Designing a nanobody against an archaeal DUF4258 protein

The target is a DUF4258 domain-containing protein from a Candidatus Pacearchaeota archaeon, possibly just one domain of it.

Target sequence: MKIILTQHVKEQMEERGISEDEIINTIKYPENTRKIDELYYAQKKTAQGTIEVVYEKQSYIKVITVYPL

Starting nanobody: QVQLVESGGGLVQAGGSLRLSCAASGFTFDDYIMYWYRQAPGKEREWVAAINEPVGYERYADSVKGRFTISRDNAKNTVYLQMNSLKPEDTAVYYCNVRPFGRRYSGASYWGQGTQVTVSA

The two are predicted to dock like this:
């Protein structure tokens, strides 16, 4: 399944110090996932703290945003 | 603290146009999705349109594509729904819904009170 990172999300990643691998691992191997309407909120602990990745899932995964908790 | 107020609803003849507004207060939205939903009597609420700030894309339900346009005015903290070529089946209470993102707002969403749109034949 393909994961799409927009330019906006890439900017958030740089600003917030979150790597693409951390986002992918959070989506694939979350410690916690909630579905609210069409959005998935996945959480995973990283070396720098827990992050939350918000994404849509259709034929591909579109990452909406990412931020530290 | 977050409040959404819809306005612009009313009675219009088929083929006519209306512009709905959703004014937000309580804080400035930097990373959010704004939605329009509608609910006709005896039916389930259905999604109509979405605008994803700041990614800058817009999405529409198939039933309204080409007739409705969602837009925003950042200076007024307001999102609009321009409804053209209205049909009787567009009759519903229209609600705006915002989903802000961030640690403070994880999973949160906020709803307005709704505004009635009635399209007469």
């Amino acid at each position: 399944m393909k994961i799409i990172l927009t330019q906006h999300v890439k900017e958030q990643m740089e600003e917030r110090g979150i790597s693409e691998d951390e986002i992918i691992n959070t989506i694939k191997y979350p410690e916690n996932t909630r579905k609210i309407d069409e959005l998935y909120y996945a959480q995973k602990k990283t070396a720098q703290g827990t992050i939350e990745v918000v994404y849509e899932k259709q034929s591909y995964i579109k990452v909406i945003t990412v931020y530290p908790l | 603290q977050v409040q959404l107020v819809e306005s612009g609803g009313g009675l219009v003849q088929a083929g006519g146009s209306l512009r709905l507004s959703c004014a937000a207060s309580g804080f400035t939205f930097d990373d959010y999705i704004m939605y329009w939903y509608r609910q006709a009597p005896g039916k389930e609420r259905e999604w109509v349109a979405a605008i994803n700030e700041p990614v800058g894309y817009e999405r529409y339900a198939d039933s309204v594509k080409g007739r409705f346009t969602i837009s925003r005015d950042n200076a007024k903290n307001t999102v609009y729904l321009q409804m053209n070529s209205l049909k009787p089946e567009d009759t519903a209470v229209y609600y705006c819904n915002v989903r802000p993102f961030g640690r403070r707002y994880s999973g949160a969403s906020y709803w307005g009170q709704g505004t009635q749109v009635t399209v007469s034949a």

Numbering runs sequentially along each chain, without an antibody scheme. Every structure and verdict here comes from computation, not from experiment.

The site combines a helix bearing His8 and Gln12 with strands bearing Leu39, Tyr41, Val54, Glu56, Lys62, Ile64, Thr65 and Tyr67, plus a loop containing Asp37 and Glu38. Initially, the binder's Asp31 in CDR1 hydrogen-bonds to target Gln12 and Thr65, its CDR2 lies against His8, Glu56 and Lys62, and its CDR3 puts Phe101 on the strands and Arg99 beside Asp37. Each candidate carries substitutions in the binder and is compared with the working design, the best so far.

What happens with Y35N in CDR1 and G102W in CDR3? Prediction: the candidate ranks higher and becomes the working design. Binder Tyr35 packed against and hydrogen-bonded to target Glu38, whereas Asn35 only grazes Asp37. The binder's framework Tyr37 now packs on and hydrogen-bonds to that aspartate, perhaps helped by the smaller neighbor. Trp102, like the glycine before it, hardly reaches target Tyr67.

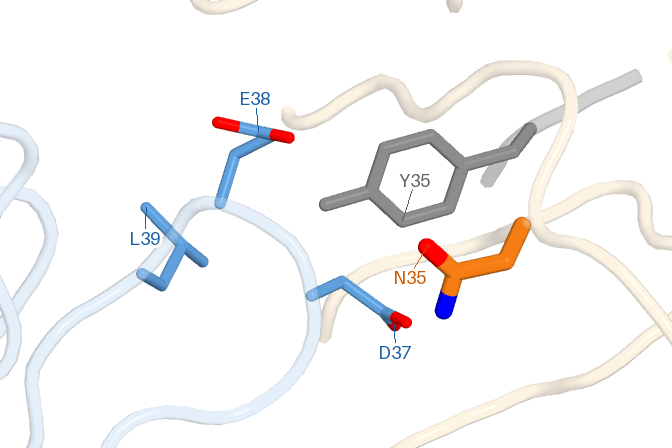
Y35N beside target Asp37, Glu38 and Leu39, with the old side chain gray, the new one orange and the target blue. These views use one predicted model apiece and draw its polar contacts as dashes; the text follows the consensus of the predictions, so the two can differ.

What if N35Y restores the tyrosine while R99F changes CDR3? Prediction: the effect is strongly negative, and the model cannot place the binder confidently. Arg99 lay against target Ile36. Phenylalanine is hydrophobic enough for that, but offers no charge to the nearby acidic loop. The returning tyrosine may also contribute.

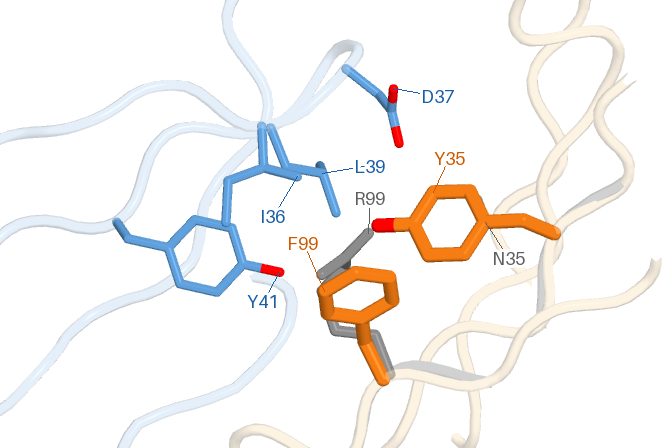
R99F and N35Y, overlaid on the earlier pose, near target Ile36, Asp37 and Leu39.

How do Y57R in CDR2 and R99Y fare? Prediction: the candidate ranks far lower, with no reliable pose. Binder Tyr57 covered target Leu39, Glu56 and Ile64. Arginine might pair with the glutamate, but is probably a poorer cover for the hydrophobic residues. Arg99's contact with target Ile36 is given up too.

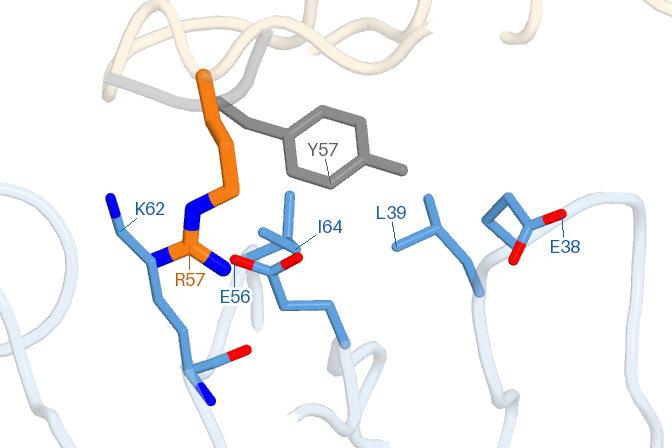
Y57R, overlaid on the earlier pose, near target Leu39, Glu56 and Ile64.

What follows from N52P in CDR2 and R103H in CDR3? Prediction: binding is less likely, by the model. Binder Asn52 touched target Ile64 and Arg103 touched Pro68, but neither replacement holds a contact. The pose shifts, and binder Asp31 trades its hydrogen bond to Gln12 for one to His8. Proline's rigid backbone may disturb the loop.

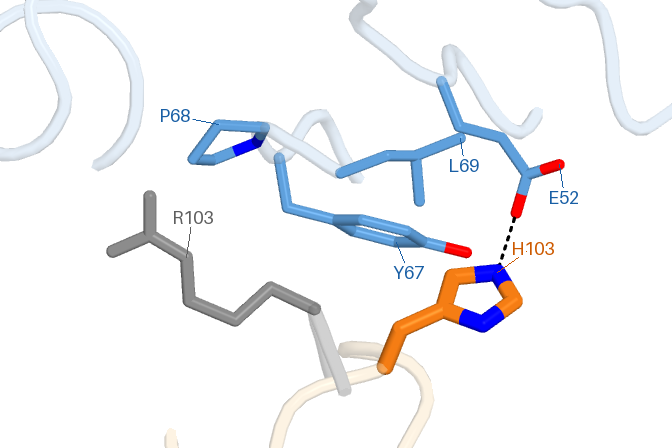
R103H near target Tyr67, Pro68 and Leu69.

Where do F101Y and R103A, both in CDR3, lead? Prediction: to a much lower rank and no dependable pose. Binder Phe101 sat among target Tyr41, Val54, Ile64, Thr65 and Tyr67. Burying a hydroxyl in this largely nonpolar patch could be costly, although alanine also removes the arginine that reached target Pro68.

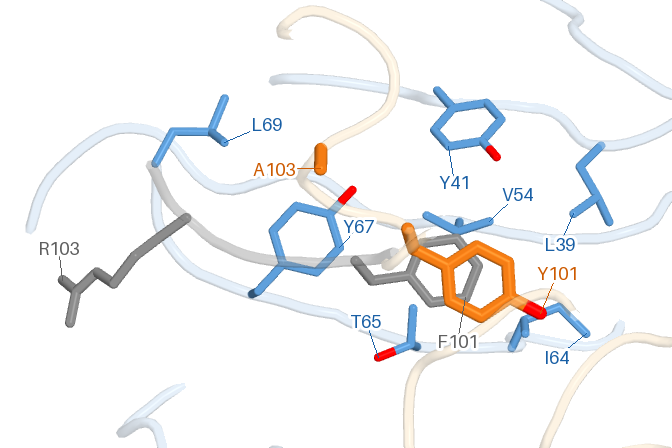
F101Y and R103A near target Tyr41, Val54, Ile64, Tyr67 and Leu69.

What about D31T with R99M? Prediction: the effect is sharply negative, leaving the pose uncertain. Binder Asp31 hydrogen-bonded to target Gln12 and Thr65 and formed a salt bridge with Arg16, which neutral threonine cannot do. Methionine keeps a long chain for target Ile36 but lacks arginine's charged tip. Either loss could matter.

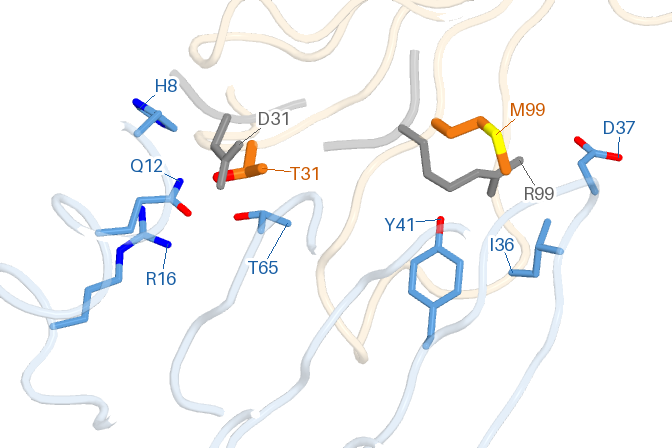
D31T and R99M near target Gln12, Arg16, Ile36, Asp37 and Thr65.

What comes of W102G with G107R in CDR3? Prediction: this candidate ranks higher and is carried forward. Position 102 only brushes target Tyr67 either way, so the tryptophan appears dispensable. Binder Arg107 packs against target Arg34, which glycine scarcely reached. Arginines can stack, but with like charges close and binder Ser106 losing its hydrogen bonds, the contacts do not readily explain the gain.

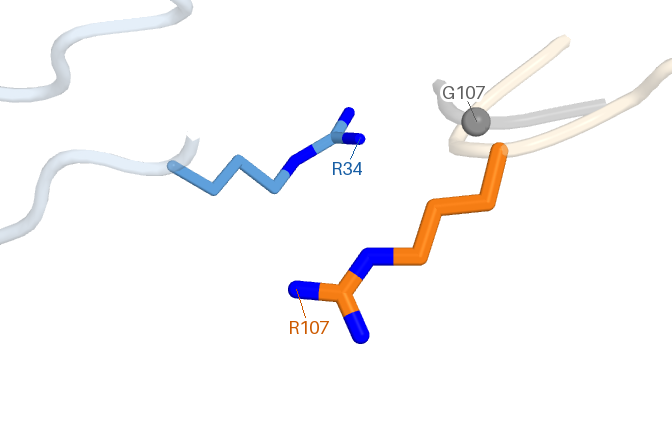
G107R beside target Arg34.

How does CDR2 respond to N52I and G56D? Prediction: the candidate is far less likely to bind, by the model. Binder Ile52 still touches target Ile64, and Asp56 keeps glycine's backbone hydrogen bond to target Lys62. However, framework Tyr37 and Trp47 stop packing on target Asp37. Losing glycine's flexibility may strain the loop, though the local contacts reveal little.

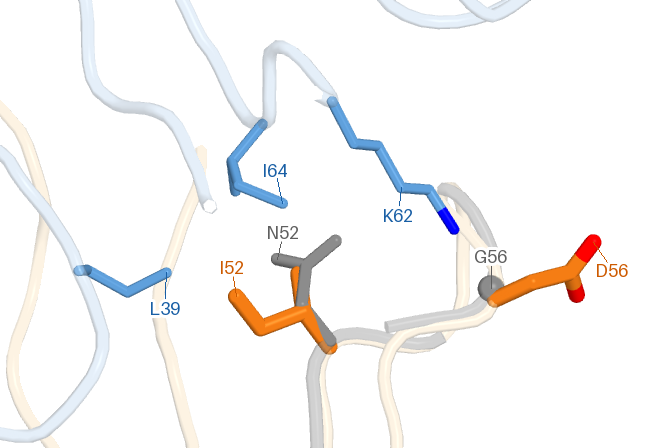
N52I and G56D near target Leu39, Lys62 and Ile64.

And N52Y together with R103G? Prediction: the effect is positive, and both substitutions enter the working design. Binder Tyr52 keeps the contact with target Ile64 and adds a hydrogen bond to His8, plausibly because its ring carries a hydroxyl farther than asparagine reaches. Binder Val55 gains packing on target Lys62. Gly103 gives up arginine's packing on Leu69, and the credit cannot be divided.

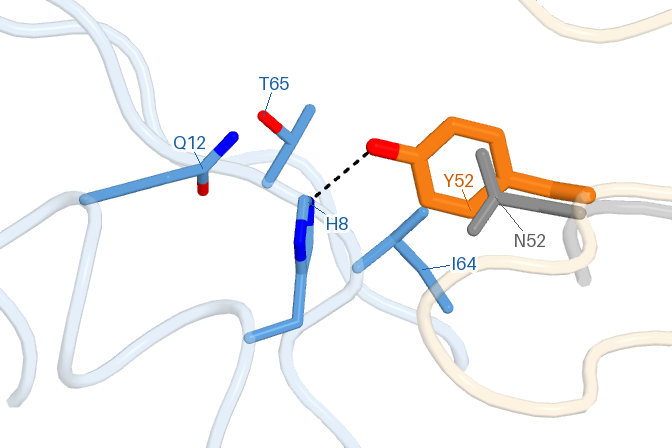
N52Y near target His8, Gln12, Ile64 and Thr65.

What do V55G in CDR2 and S106I in CDR3 do? Prediction: the candidate ranks much lower and has no trustworthy pose. Binder Val55 nestled among target Thr6, His8, Lys62 and Ile64, with a backbone hydrogen bond to Lys62. Glycine would leave that space empty. Ser106 had no stable contact, making the valine the likelier loss.

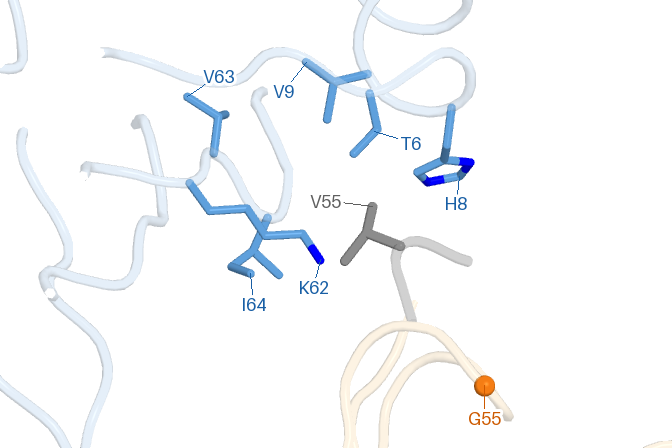
V55G, overlaid on the earlier pose, near target Thr6, His8, Lys62 and Ile64.

What is the result of Y57K and R107K? Prediction: binding becomes much less likely, by the model, which settles on no pose. Lysine at binder position 107 retains the positive charge near target Arg34. At 57 it replaces a broad ring over target Leu39 and Ile64 with a thin, charged chain, probably the more disruptive change.

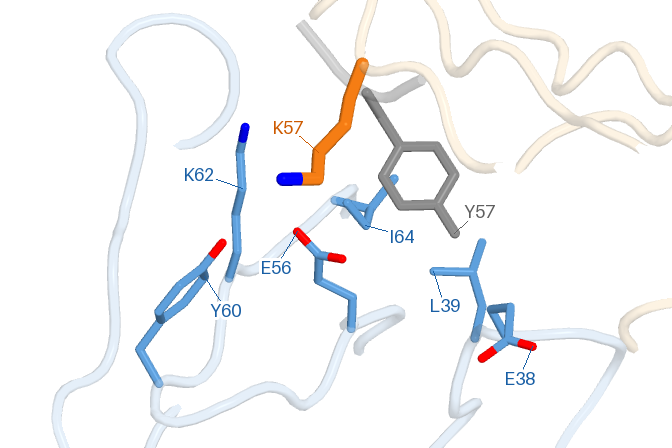
Y57K, overlaid on the earlier pose, near target Leu39, Glu56 and Ile64.

How does V55W perform alongside S106K? Prediction: the effect is strongly negative. Binder Trp55 touches the same target residues as valine, and hydrogen-bonds to the backbone of Ile64 in place of the bond to Lys62. Lys106, like serine, finds no lasting partner. The contacts leave the drop unexplained, although the bulky ring may fit poorly.

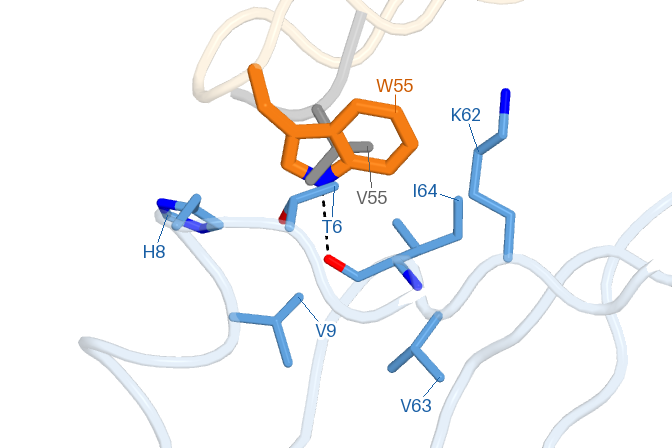
V55W near target Thr6, His8, Lys62 and Ile64.

What if Y57N accompanies R107F? Prediction: the candidate ranks far lower. Binder Phe107 packs on target Arg34 without charge repulsion, but Asn57 no longer covers Leu39 or Ile64 and merely skims Glu56 and Lys62. Binder Val55 also loses Thr6 and Lys62, suggesting that Tyr57 helps seat the surrounding loop.

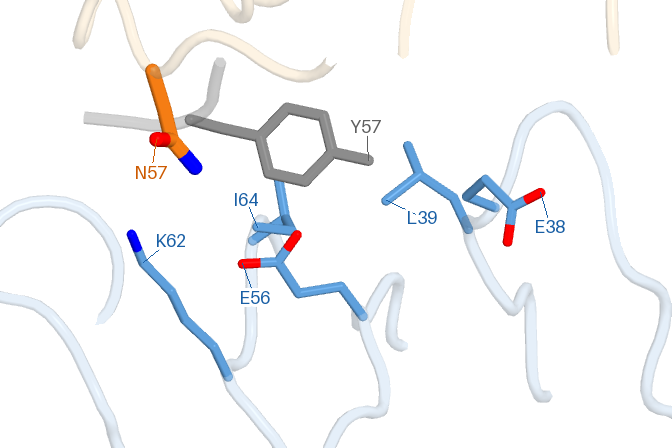
Y57N near target Leu39, Glu56, Lys62 and Ile64.

How do V55Y and R99S compare? Prediction: they rank well below the working design, a large drop. Binder Tyr55 keeps target Thr6 and His8 but loses Lys62 and Ile64. Short, neutral Ser99 supplies neither arginine's packing on target Ile36 nor its salt bridge with Asp37. Separate parts of the interface thus thin out together.

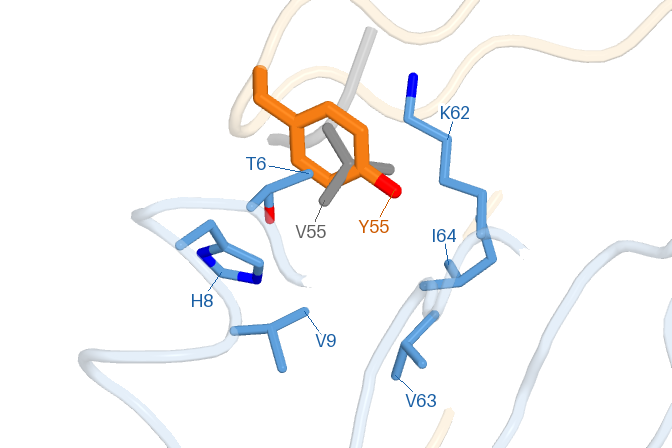
V55Y near target Thr6, His8, Lys62 and Ile64.

What happens when V55W is paired with F101L? Prediction: the modelled chance of binding falls steeply. Binder Trp55 now packs only on target His8, and Tyr52 loses its hydrogen bond there. Leu101 retains target Tyr41 and Thr65 but misses Val54, Ile64 and Tyr67, so hydrophobicity without the broad ring seems insufficient.

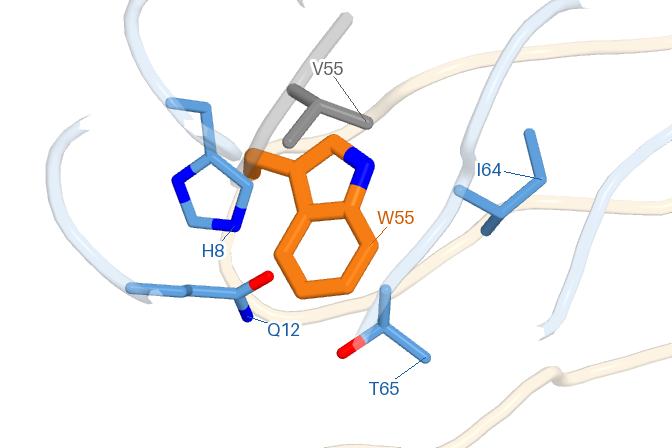
V55W, with the old binder overlaid on the new pose, near target His8, Gln12, Ile64 and Thr65.

What of Y52S with G102F? Prediction: the effect is heavily negative, and no convincing pose emerges. Serine has a hydroxyl but is probably too short to span target His8 and Ile64 as binder Tyr52 did. Phenylalanine adds bulk where glycine grazed target Tyr67, though an earlier working design accommodated tryptophan there.

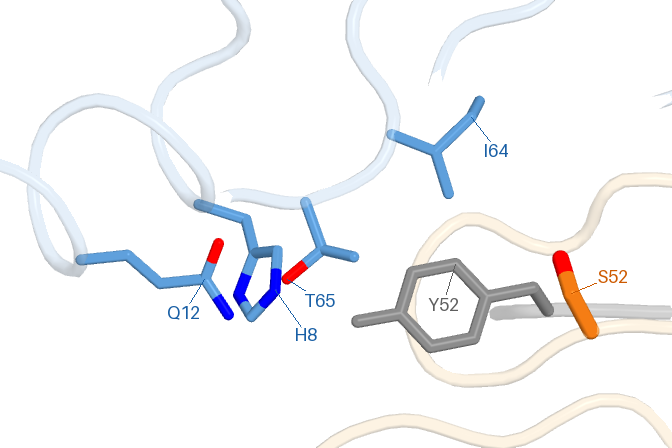
Y52S near target His8, Gln12, Ile64 and Thr65.

Where do G56Y and R99K leave the design? Prediction: far lower in rank. Binder Lys99 preserves the packing on target Ile36 and the salt bridge with Asp37, while Tyr56 loses glycine's faint contact with Lys62. Framework Tyr37 switches its hydrogen bond from target Asp37 to Glu38. Either charge alone is inadequate at 99, or replacing the glycine does the damage.

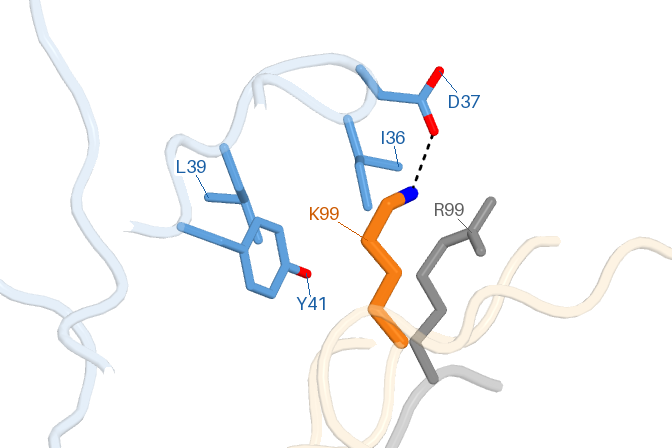
R99K near target Ile36, Asp37, Leu39 and Tyr41.

How does Y52S behave with G103D? Prediction: binding is far less likely, by the model. Binder Ser52 holds neither target His8 nor Ile64, and Val55 loses its packing on Thr6 and Lys62. Asp103 stays as peripheral as glycine, just brushing target Tyr67 and Leu69, which points toward the missing tyrosine.

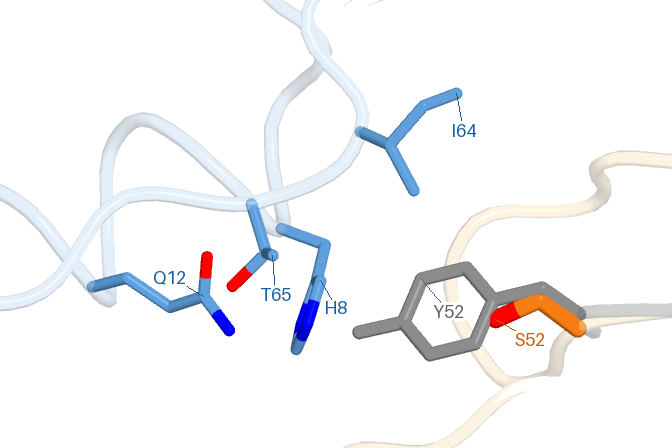
Y52S beside target His8, Gln12, Ile64 and Thr65.

What do D31A and I33L in CDR1 bring? Prediction: the rank is essentially unchanged, and the working design stays. Binder Ala31 gives up the hydrogen bonds to target Gln12 and Thr65, while Leu33 packs on Leu39, which isoleucine hardly reached. The changes may offset each other, or both may matter little.

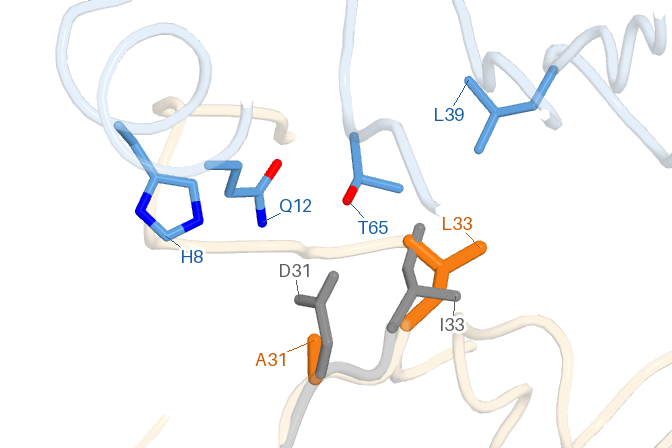
D31A and I33L near target Gln12, Leu39 and Thr65.

The best design overall carries Y35N, N52Y, R103G and G107R, with Gly102 restored. It ranks far above the start, and its predicted interface is confident.

Final nanobody: QVQLVESGGGLVQAGGSLRLSCAASGFTFDDYIMNWYRQAPGKEREWVAAIYEPVGYERYADSVKGRFTISRDNAKNTVYLQMNSLKPEDTAVYYCNVRPFGGRYSRASYWGQGTQVTVSA

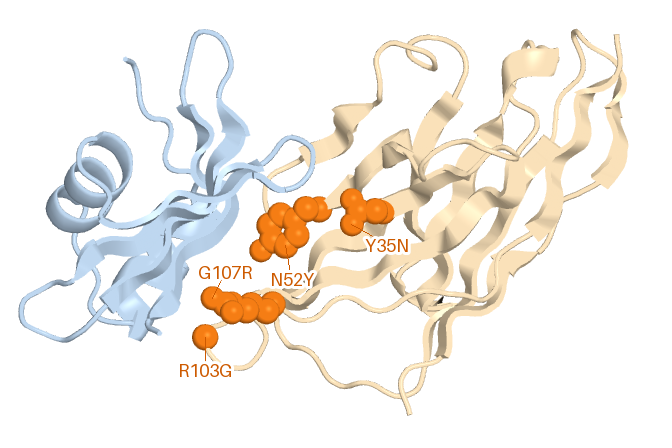
The final complex, with the target pale blue, the binder pale orange and side chains that differ from the start as orange spheres.

Since substitutions came in pairs, preferences at individual positions are inferences. The predictions favor a binder that covers the target's hydrophobic strands with well-fitted side chains: Phe101 over Tyr41, Val54, Ile64 and Tyr67, Tyr57 over Leu39 and Ile64, and compact Val55 between Thr6, His8 and Lys62. Binder Tyr52 links target Ile64 to His8, and flexible Gly56 appears worth keeping.

Around that core, the predictions favor polar partners for the target's acids: binder Arg99 and Tyr37 at Asp37, and Arg59 at Glu56. Binder Asp31 looks negotiable, glycine suffices at 102 and 103, and the role of Arg107 remains unclear. They argue against emptying or enlarging position 55, putting charged or small residues at 57, shrinking Tyr52, and replacing Arg99 or Phe101, even with close chemical relatives.